Q: The target is a DUF3908 family protein from Paenibacillus: MHNYKEFKKNFSQPVFGQYWKMFSAIQNNINDDEVRAFYPKNFFNDSKEKEFYALTDKNIFLFKESDAVVTISYFKEVRVEKLQLTRPYNRSEELQLEIKLCSGDKFIFDSMKDSNDDWAYHYVEYIEEIYKLLK

The starting nanobody, numbered sequentially along its chain, is: QVQLVESGGGLVQAGGSLRLSCAASGFTSSSNLNYWYRQAPGKEREWVAAILFGEDNTRYADSVKGRFTISRDNAKNTVYLQMNSLKPEDTAVYYCNVLRRRRGFVFEDYWGQGTQVTVSA

Co-folded model of the target and the binder:
Amino acid sequence: MHNYKEFKKNFSQPVFGQYWKMFSAIQNNINDDEVRAFYPKNFFNDSKEKEFYALTDKNIFLFKESDAVVTISYFKEVRVEKLQLTRPYNRSEELQLEIKLCSGDKFIFDSMKDSNDDWAYHYVEYIEEIYKLLK
Amino acid sequence: QVQLVESGGGLVQAGGSLRLSCAASGFTSSSNLNYWYRQAPGKEREWVAAILFGEDNTRYADSVKGRFTISRDNAKNTVYLQMNSLKPEDTAVYYCNVLRRRRGFVFEDYWGQGTQVTVSA
Repeated sequence: MHNYKEFKKNFSQPVFGQYWKMFSAIQNNINDDEVRAFYPKNFFNDSKEKEFYALTDKNIFLFKESDAVVTISYFKEVRVEKLQLTRPYNRSEELQLEIKLCSGDKFIFDSMKDSNDDWAYHYVEYIEEIYKLLK
Repeated sequence: QVQLVESGGGLVQAGGSLRLSCAASGFTSSSNLNYWYRQAPGKEREWVAAILFGEDNTRYADSVKGRFTISRDNAKNTVYLQMNSLKPEDTAVYYCNVLRRRRGFVFEDYWGQGTQVTVSA
């Protein structure tokens, strides 16, 4: 599945022009085919700053837009110390993944907090793809 | 199967109002993306308005901001475009477009057949 390519295809239209700088930053740093998992944190929440995560076989890229600046954080050849997946019983729209790298860097993906009511269930799928890639 | 049927177009004088409807059948989901586009004679189709998720996340092209309002009635599976303060340059065929989410970031793209809006001076 070419998840990032599909995201770009559907969300690069004029209505999403505010993200053109984010897409350009990703394209300048990663070939589309190298992206194994993609997580657009806060994309569907207008009150929060956007953080796009692109995961390759060995690396994590974080693209963050704040105050008309795109910040690129490149975590090269990551080694995972801990993966913690939390799935509440009987709440299919809720999933949290904590990733702790040997470097001490930590990431938390939370389907409810990172999306909205309409999209939380779909963010479960995105989190599961990241978990599969890293485990 | 999915069908989108636009209605509510017609002839109106400048300054007037129209309300377009796009009735969908064959699916219901709040995670769809809902758009209105328009195409004037001899021009490319252009985006007009969107609902990205729920009623609260609406977006508009600069040319229609403050005059047009997109809304959605989930119980009726219908998307509306309220067009106020119409201008001759708003004359176009208006199309509703639905991106139905499948899995991951894959969407199915559905279009209505269009409804004509004509604004006379």

A: Every structure and binding outcome here is a computed prediction, not a measurement.

Q: Would ordering L33F/N57D/R103S give me a better binder than I have now?

A: The binder's L33, in CDR1, rests on target F11, while N57 in CDR2 and R103 in CDR3 only graze target D46 and E125, respectively. The prediction is a worse binder, so the starting design remains the parent sequence. No reliable pose emerges. Both charge changes make the binder more negative near acidic target residues, which may be unfavorable.

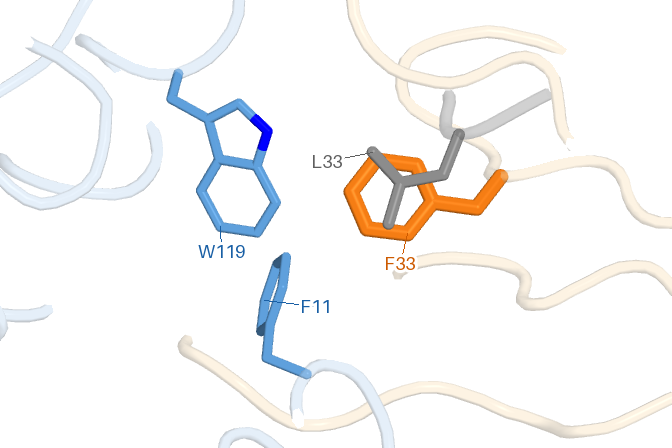
L33F beside target F11 and W119, with the old side chain gray, the new one orange and target residues blue. Here and below, any dashes link polar atoms that lie close in one sampled model; only those that persist from model to model count as bonds in the text.

Q: Does S31T/F53Y do anything to binding at all?

A: S31 in CDR1 hydrogen-bonds to target H122, and F53 in CDR2 lies against target F44, D118 and W119. The pair weakens predicted binding. Each mutation adds a little bulk, so crowding is possible, but the design cannot be placed confidently enough to tell.

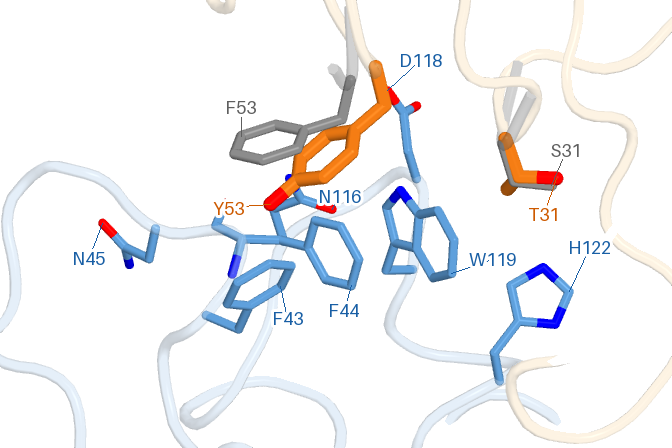
F53Y and S31T laid onto the parent pose, near target F44, D118, W119 and H122.

Q: Briefly: Y35M/G104R and binding?

A: Y35 in CDR1 touches target V15, and the backbone of G104 in CDR3 hydrogen-bonds to target E125 and Y126. Modelled binding is greatly impaired, with no trustworthy pose. Arginine might seem suited to a nearby glutamate, but the loop may need glycine's small size or flexibility.

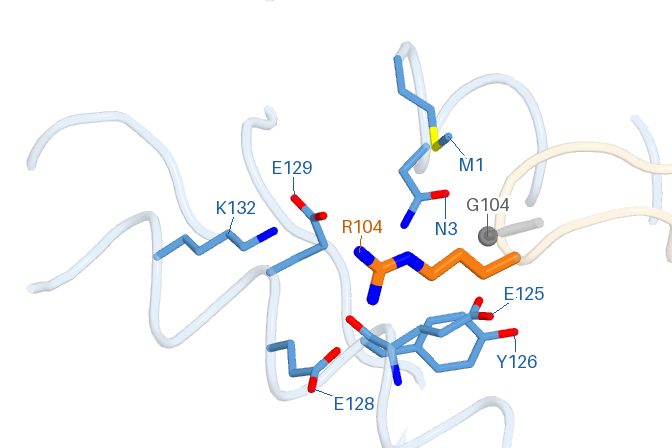
G104R laid onto the parent pose, near target N3, E125, Y126 and E129.

Q: After F53G/R101Y, does the binder attach to the target better than before?

A: F53 contacts target F44, D118 and W119. R101 in CDR3 lies on target W119 and H122, with a hydrogen bond to H122 and a salt bridge to E125. This design is predicted to attach better and becomes the parent sequence.

Y101 keeps the packing and hydrogen-bonds to target Y126, while G53 only brushes target D118. Binder S30 and framework R72 now engage D118, although R59 loses its salt bridge to target D46 and G104 loses its hydrogen bonds. A ring at 101 plausibly suits the aromatic patch, and removing one at 53 may let its neighbors approach, but neither mutation is tested alone.

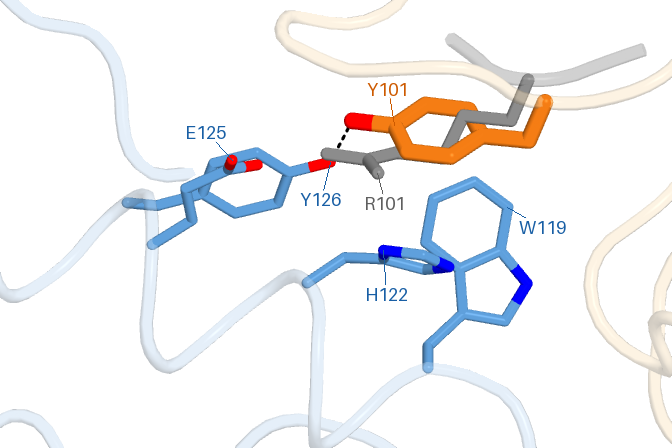
R101Y among target W119, H122, E125 and Y126.

Q: What is your best estimate: does G54D/F107L strengthen, weaken or preserve binding?

A: G54 in CDR2 skims target N116 and D118, and F107 in CDR3 sits against target N10, F11 and W119. Binding weakens sharply, by this estimate, and no dependable pose results. Aspartate could repel target D118, and leucine may cover the aromatic surface less fully than phenylalanine.

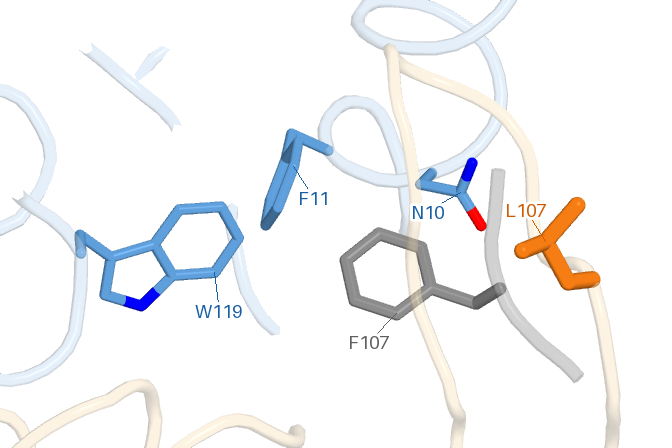
F107L laid onto the parent pose, beside target N10, F11 and W119.

Q: Would N57D/R102I/V106T give me a better binder?

A: N57 hydrogen-bonds to target D46 through both backbone and side chain. In CDR3, R102 has no lasting contact and V106 leans on target E6. A worse binder is expected. D57 puts a negative charge beside target D46 in place of those bonds, a likely penalty. I102 remains out of contact, and T106 only just reaches target E6.

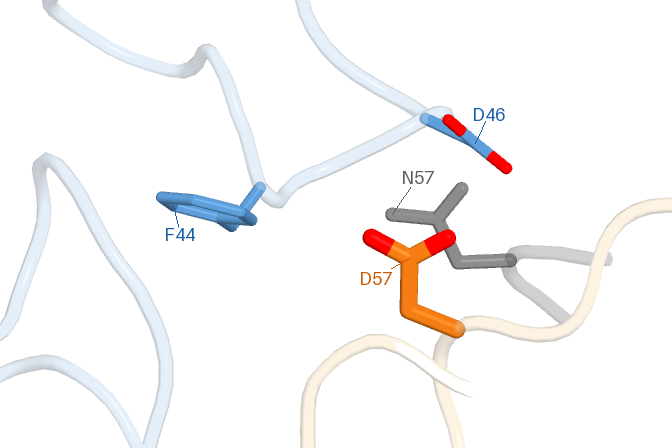
N57D next to target F44 and D46.

Q: Does G53Y/F105I affect binding at all?

A: G53 is at the edge of target D118. F105 in CDR3 nestles among target N3, E6, F7, P40, F44 and Y126, with its backbone bonded to N10. Predicted binding is much weaker, and the pose is uncertain. Branched isoleucine may fill that largely nonpolar pocket poorly, while tyrosine returns bulk to position 53.

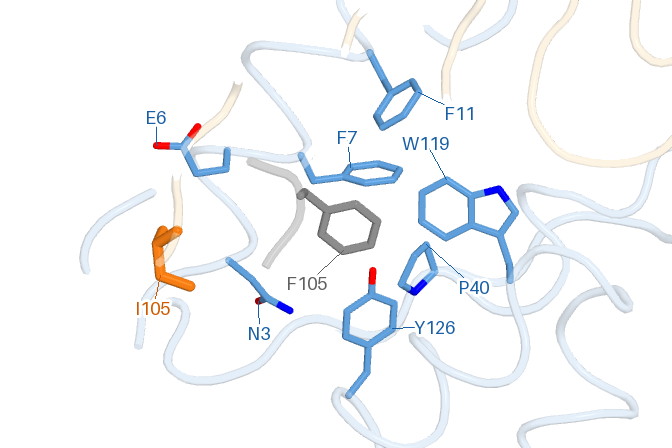
F105I laid onto the parent pose, among target N3, E6, F7, P40 and Y126.

Q: In short: N57Q/R59E/G104R and binding?

A: N57 bonds to target D46, R59 in CDR2 touches target V15 and hydrogen-bonds to Q18, and G104 lightly meets target N3, E6, E125 and Y126. Computed binding is severely impaired, without a reliable pose. Glutamate near target D46 could be repulsive. G104R also features in a second large loss, though again with other mutations.

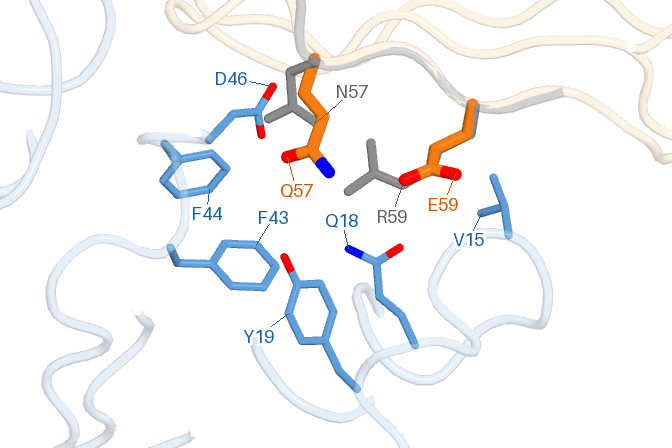
R59E and N57Q laid onto the parent pose, near target V15, Q18 and D46.

Q: Could you say whether the binder attaches better after S31G/D56S/V106T?

A: S31 touches target W119 and hydrogen-bonds to H122, D56 in CDR2 grazes target D46, and V106 rests on target E6. It attaches better in the prediction, and all three mutations enter the parent sequence.

The G31 backbone bonds to target D118 and H122, S56 makes no steady contact, and T106 still meets target E6. Binder L33 gains packing against target F16 and W119, while S30 lets go of target D118. Glycine may let CDR1 settle closer, and removing an acid near target D46 may also help.

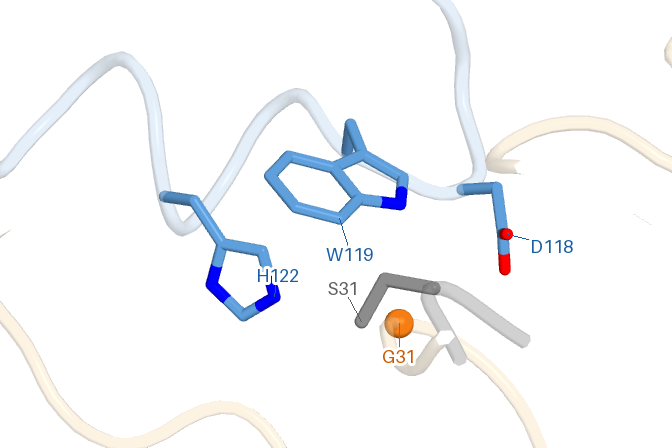
S31G beside target D118, W119 and H122.

Q: By your best estimate, does G53F/N57D strengthen, weaken or preserve binding?

A: The G53 backbone now hydrogen-bonds to target N116, and N57 brushes target F44 and D46. The estimate is far weaker binding, with no convincing pose. The original phenylalanine may no longer fit the loop's position, and D57 again brings a like charge toward target D46.

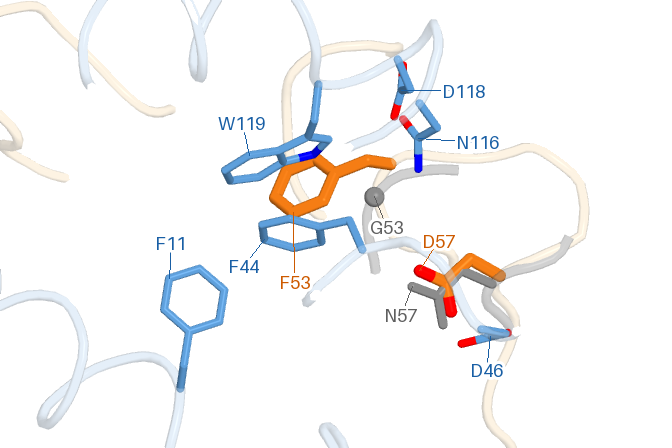
G53F and N57D laid onto the parent pose, near target F44, D46, N116 and D118.

Q: Would ordering S29L/N34Q get me a better binder?

A: Neither S29 nor N34, both in CDR1, has a steady contact with the target. The prediction is a better binder, and this becomes the parent sequence. L29 and Q34 make no steady contact either, so the contacts do not explain the gain.

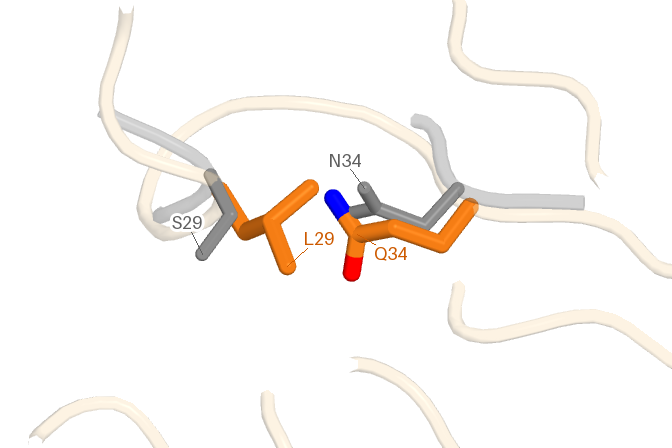
S29L and N34Q, with no target residue close enough to be drawn.

Q: Does Y35W/G104P do anything to binding?

A: Y35 skims target V15 and F16, and the G104 backbone bonds to target E125. The pair greatly weakens modelled binding. W35 does pack against target V15, but P104 loses contact, and binder Y101 gives up its packing on target W119 and its bond to Y126. Proline restricts the backbone and lacks an amide hydrogen, so it may distort CDR3.

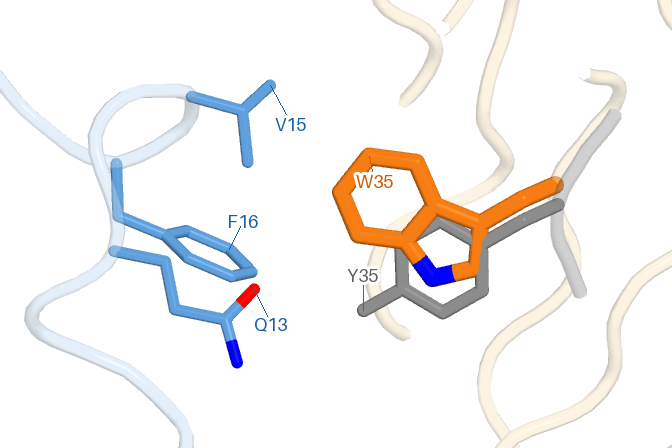
Y35W near target Q13, V15 and F16.

Q: Briefly: S30N/N57I/F105V and binding?

A: S30 in CDR1 grazes target D118, and N57 grazes target F44 and D46. F105 fills the pocket now lined by target N3, E6, F7, F11, F38, P40 and Y126. Predicted binding is heavily impaired. N30 bonds to the backbone of target D118 and I57 packs against target F44 and D46, but V105 has only a backbone bond to target E6. The added contacts apparently cannot make up for an emptied pocket.

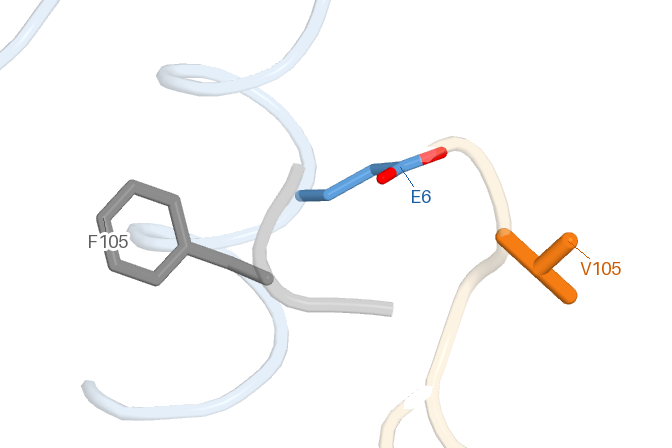
F105V beside target E6, with the old binder laid onto the new pose.

Q: After G31S/G53S/F105A, does the binder attach better than before?

A: The G31 backbone bonds to target D118 and H122, the G53 backbone bonds to target N116, and F105 occupies its pocket. This design is expected to attach far less well, and its placement is unresolved. Alanine probably leaves the pocket vacant, and the serines may hinder close backbone approach.

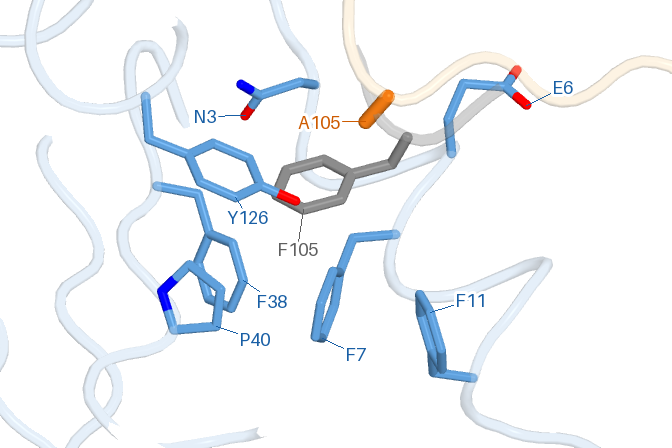
F105A among target F7, F11, F38, P40 and Y126.

Q: What is your estimate for F105L/T106V: stronger, weaker or preserved binding?

A: F105 reaches target F11, F38 and P40 within its pocket, and T106 lies on target E6. Binding is much weaker, by this estimate. L105 keeps target N3, E6, F7 and Y126 and the backbone bond to N10, but misses F11, F38 and P40. V106 still touches target E6, so the lost ring is the likelier cause, suggesting that hydrophobicity alone is not enough.

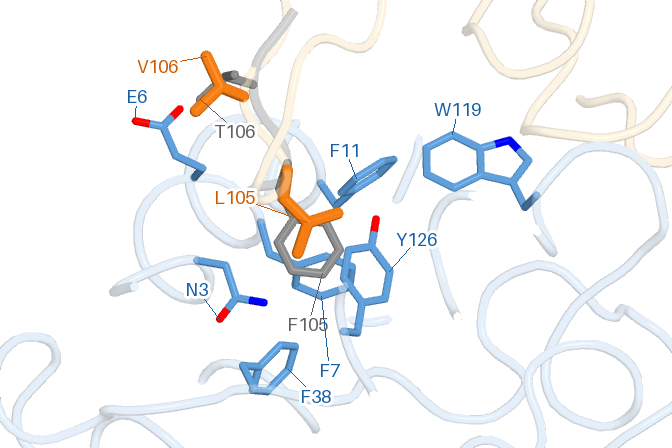
F105L and T106V near target E6, F7, F11, F38 and Y126.

Q: Would R59T/Y101R/G104N be a better binder to order?

A: R59 touches target V15 and forms a salt bridge with D46. Y101 packs against target W119, H122 and Y126 and bonds to E125 and Y126, while the G104 backbone also bonds to target E125. A far worse binder is predicted, with no credible pose. Three contacting residues change together, so the loss cannot be assigned to one.

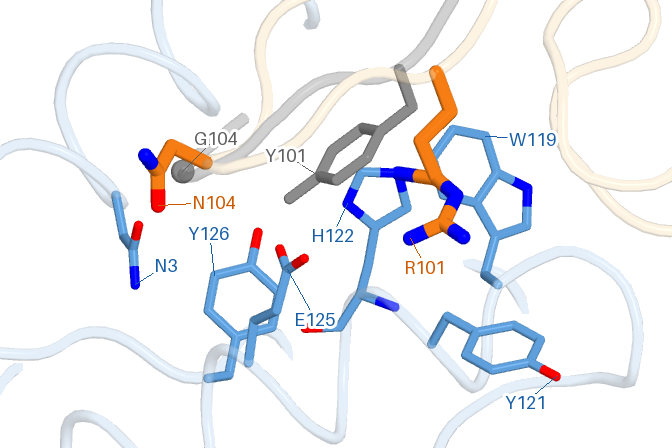
Y101R and G104N near target W119, H122, E125 and Y126.

Q: Does N32S/Y101R change binding at all?

A: N32 in CDR1 only brushes target D118 and W119, while Y101 lies across target W119, H122 and Y126. Computed binding weakens greatly. S32 has no steady contact. R101 touches target W119 and H122, bonds to H122 and Y126, and forms a salt bridge with E125, but does not pack against Y126. Binder G31 and L33 also lose contacts with target D118 and W119, respectively. Aromatic packing may matter more here than charge pairing, though N32S could contribute.

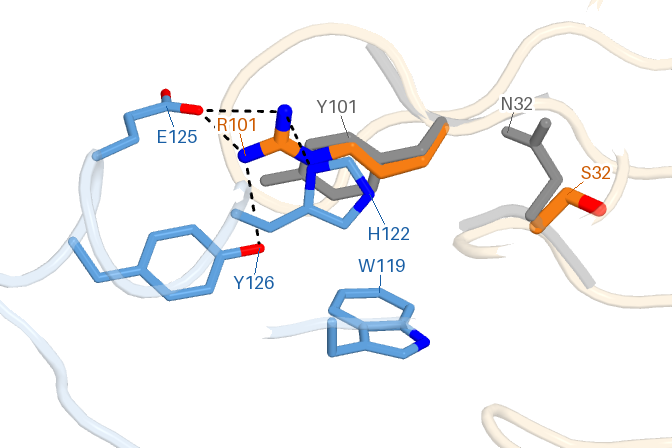
Y101R and N32S with target W119, H122, E125 and Y126.

Q: In brief: G31L/Y101F/R103G and binding?

A: G31 bonds to target D118 and H122, Y101 bonds to target E125 and Y126, and R103 forms a salt bridge with target E125. Predicted binding is badly impaired, and no firm pose emerges. Leucine may crowd CDR1, while losing the tyrosine hydroxyl and the arginine probably removes polar links to target E125.

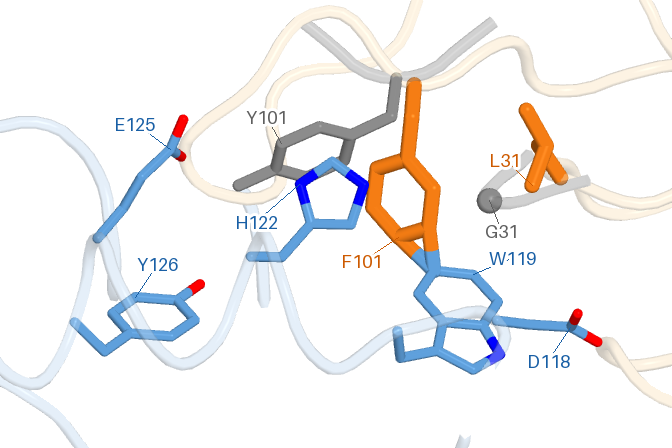
Y101F and G31L near target D118, W119, H122, E125 and Y126.

Q: Which design is best overall?

A: It carries S29L/S31G/N34Q/F53G/D56S/R101Y/V106T and is predicted to bind far better than the start, with moderate confidence in the modelled interface. Its sequence is: QVQLVESGGGLVQAGGSLRLSCAASGFTLSGNLQYWYRQAPGKEREWVAAILGGESNTRYADSVKGRFTISRDNAKNTVYLQMNSLKPEDTAVYYCNVLRYRRGFTFEDYWGQGTQVTVSA

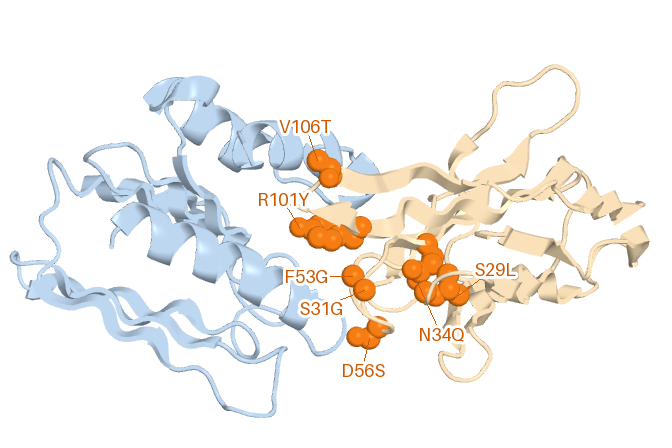
The whole final complex, with the target pale blue, the binder pale orange and the side chains that differ from the start as orange spheres.

Q: What does this target want from a binder?

A: The predictions favor an aromatic CDR3. F105 fills the pocket around target F7, F11, F38, P40 and Y126, and every design with an aliphatic replacement fares far worse. Y101 offers a ring to target W119, H122 and Y126 along with hydrogen bonds, and F107 covers target F11 and W119. Binder L33, L52 and framework W47 extend the nonpolar contact over target V15 and F16.

They also favor glycine at binder positions 31, 53, 54 and 104, where the backbone makes the hydrogen bonds, and arginine at 59, 72 and 103, opposite target D46, D118 and E125. L29 and Q34 are favored as a pair, for no evident reason.

The predictions argue against adding acids near target D46 or D118, replacing those glycines, returning arginine to 101 or shrinking F105. Because every design changes several residues, these preferences for single positions remain inferences.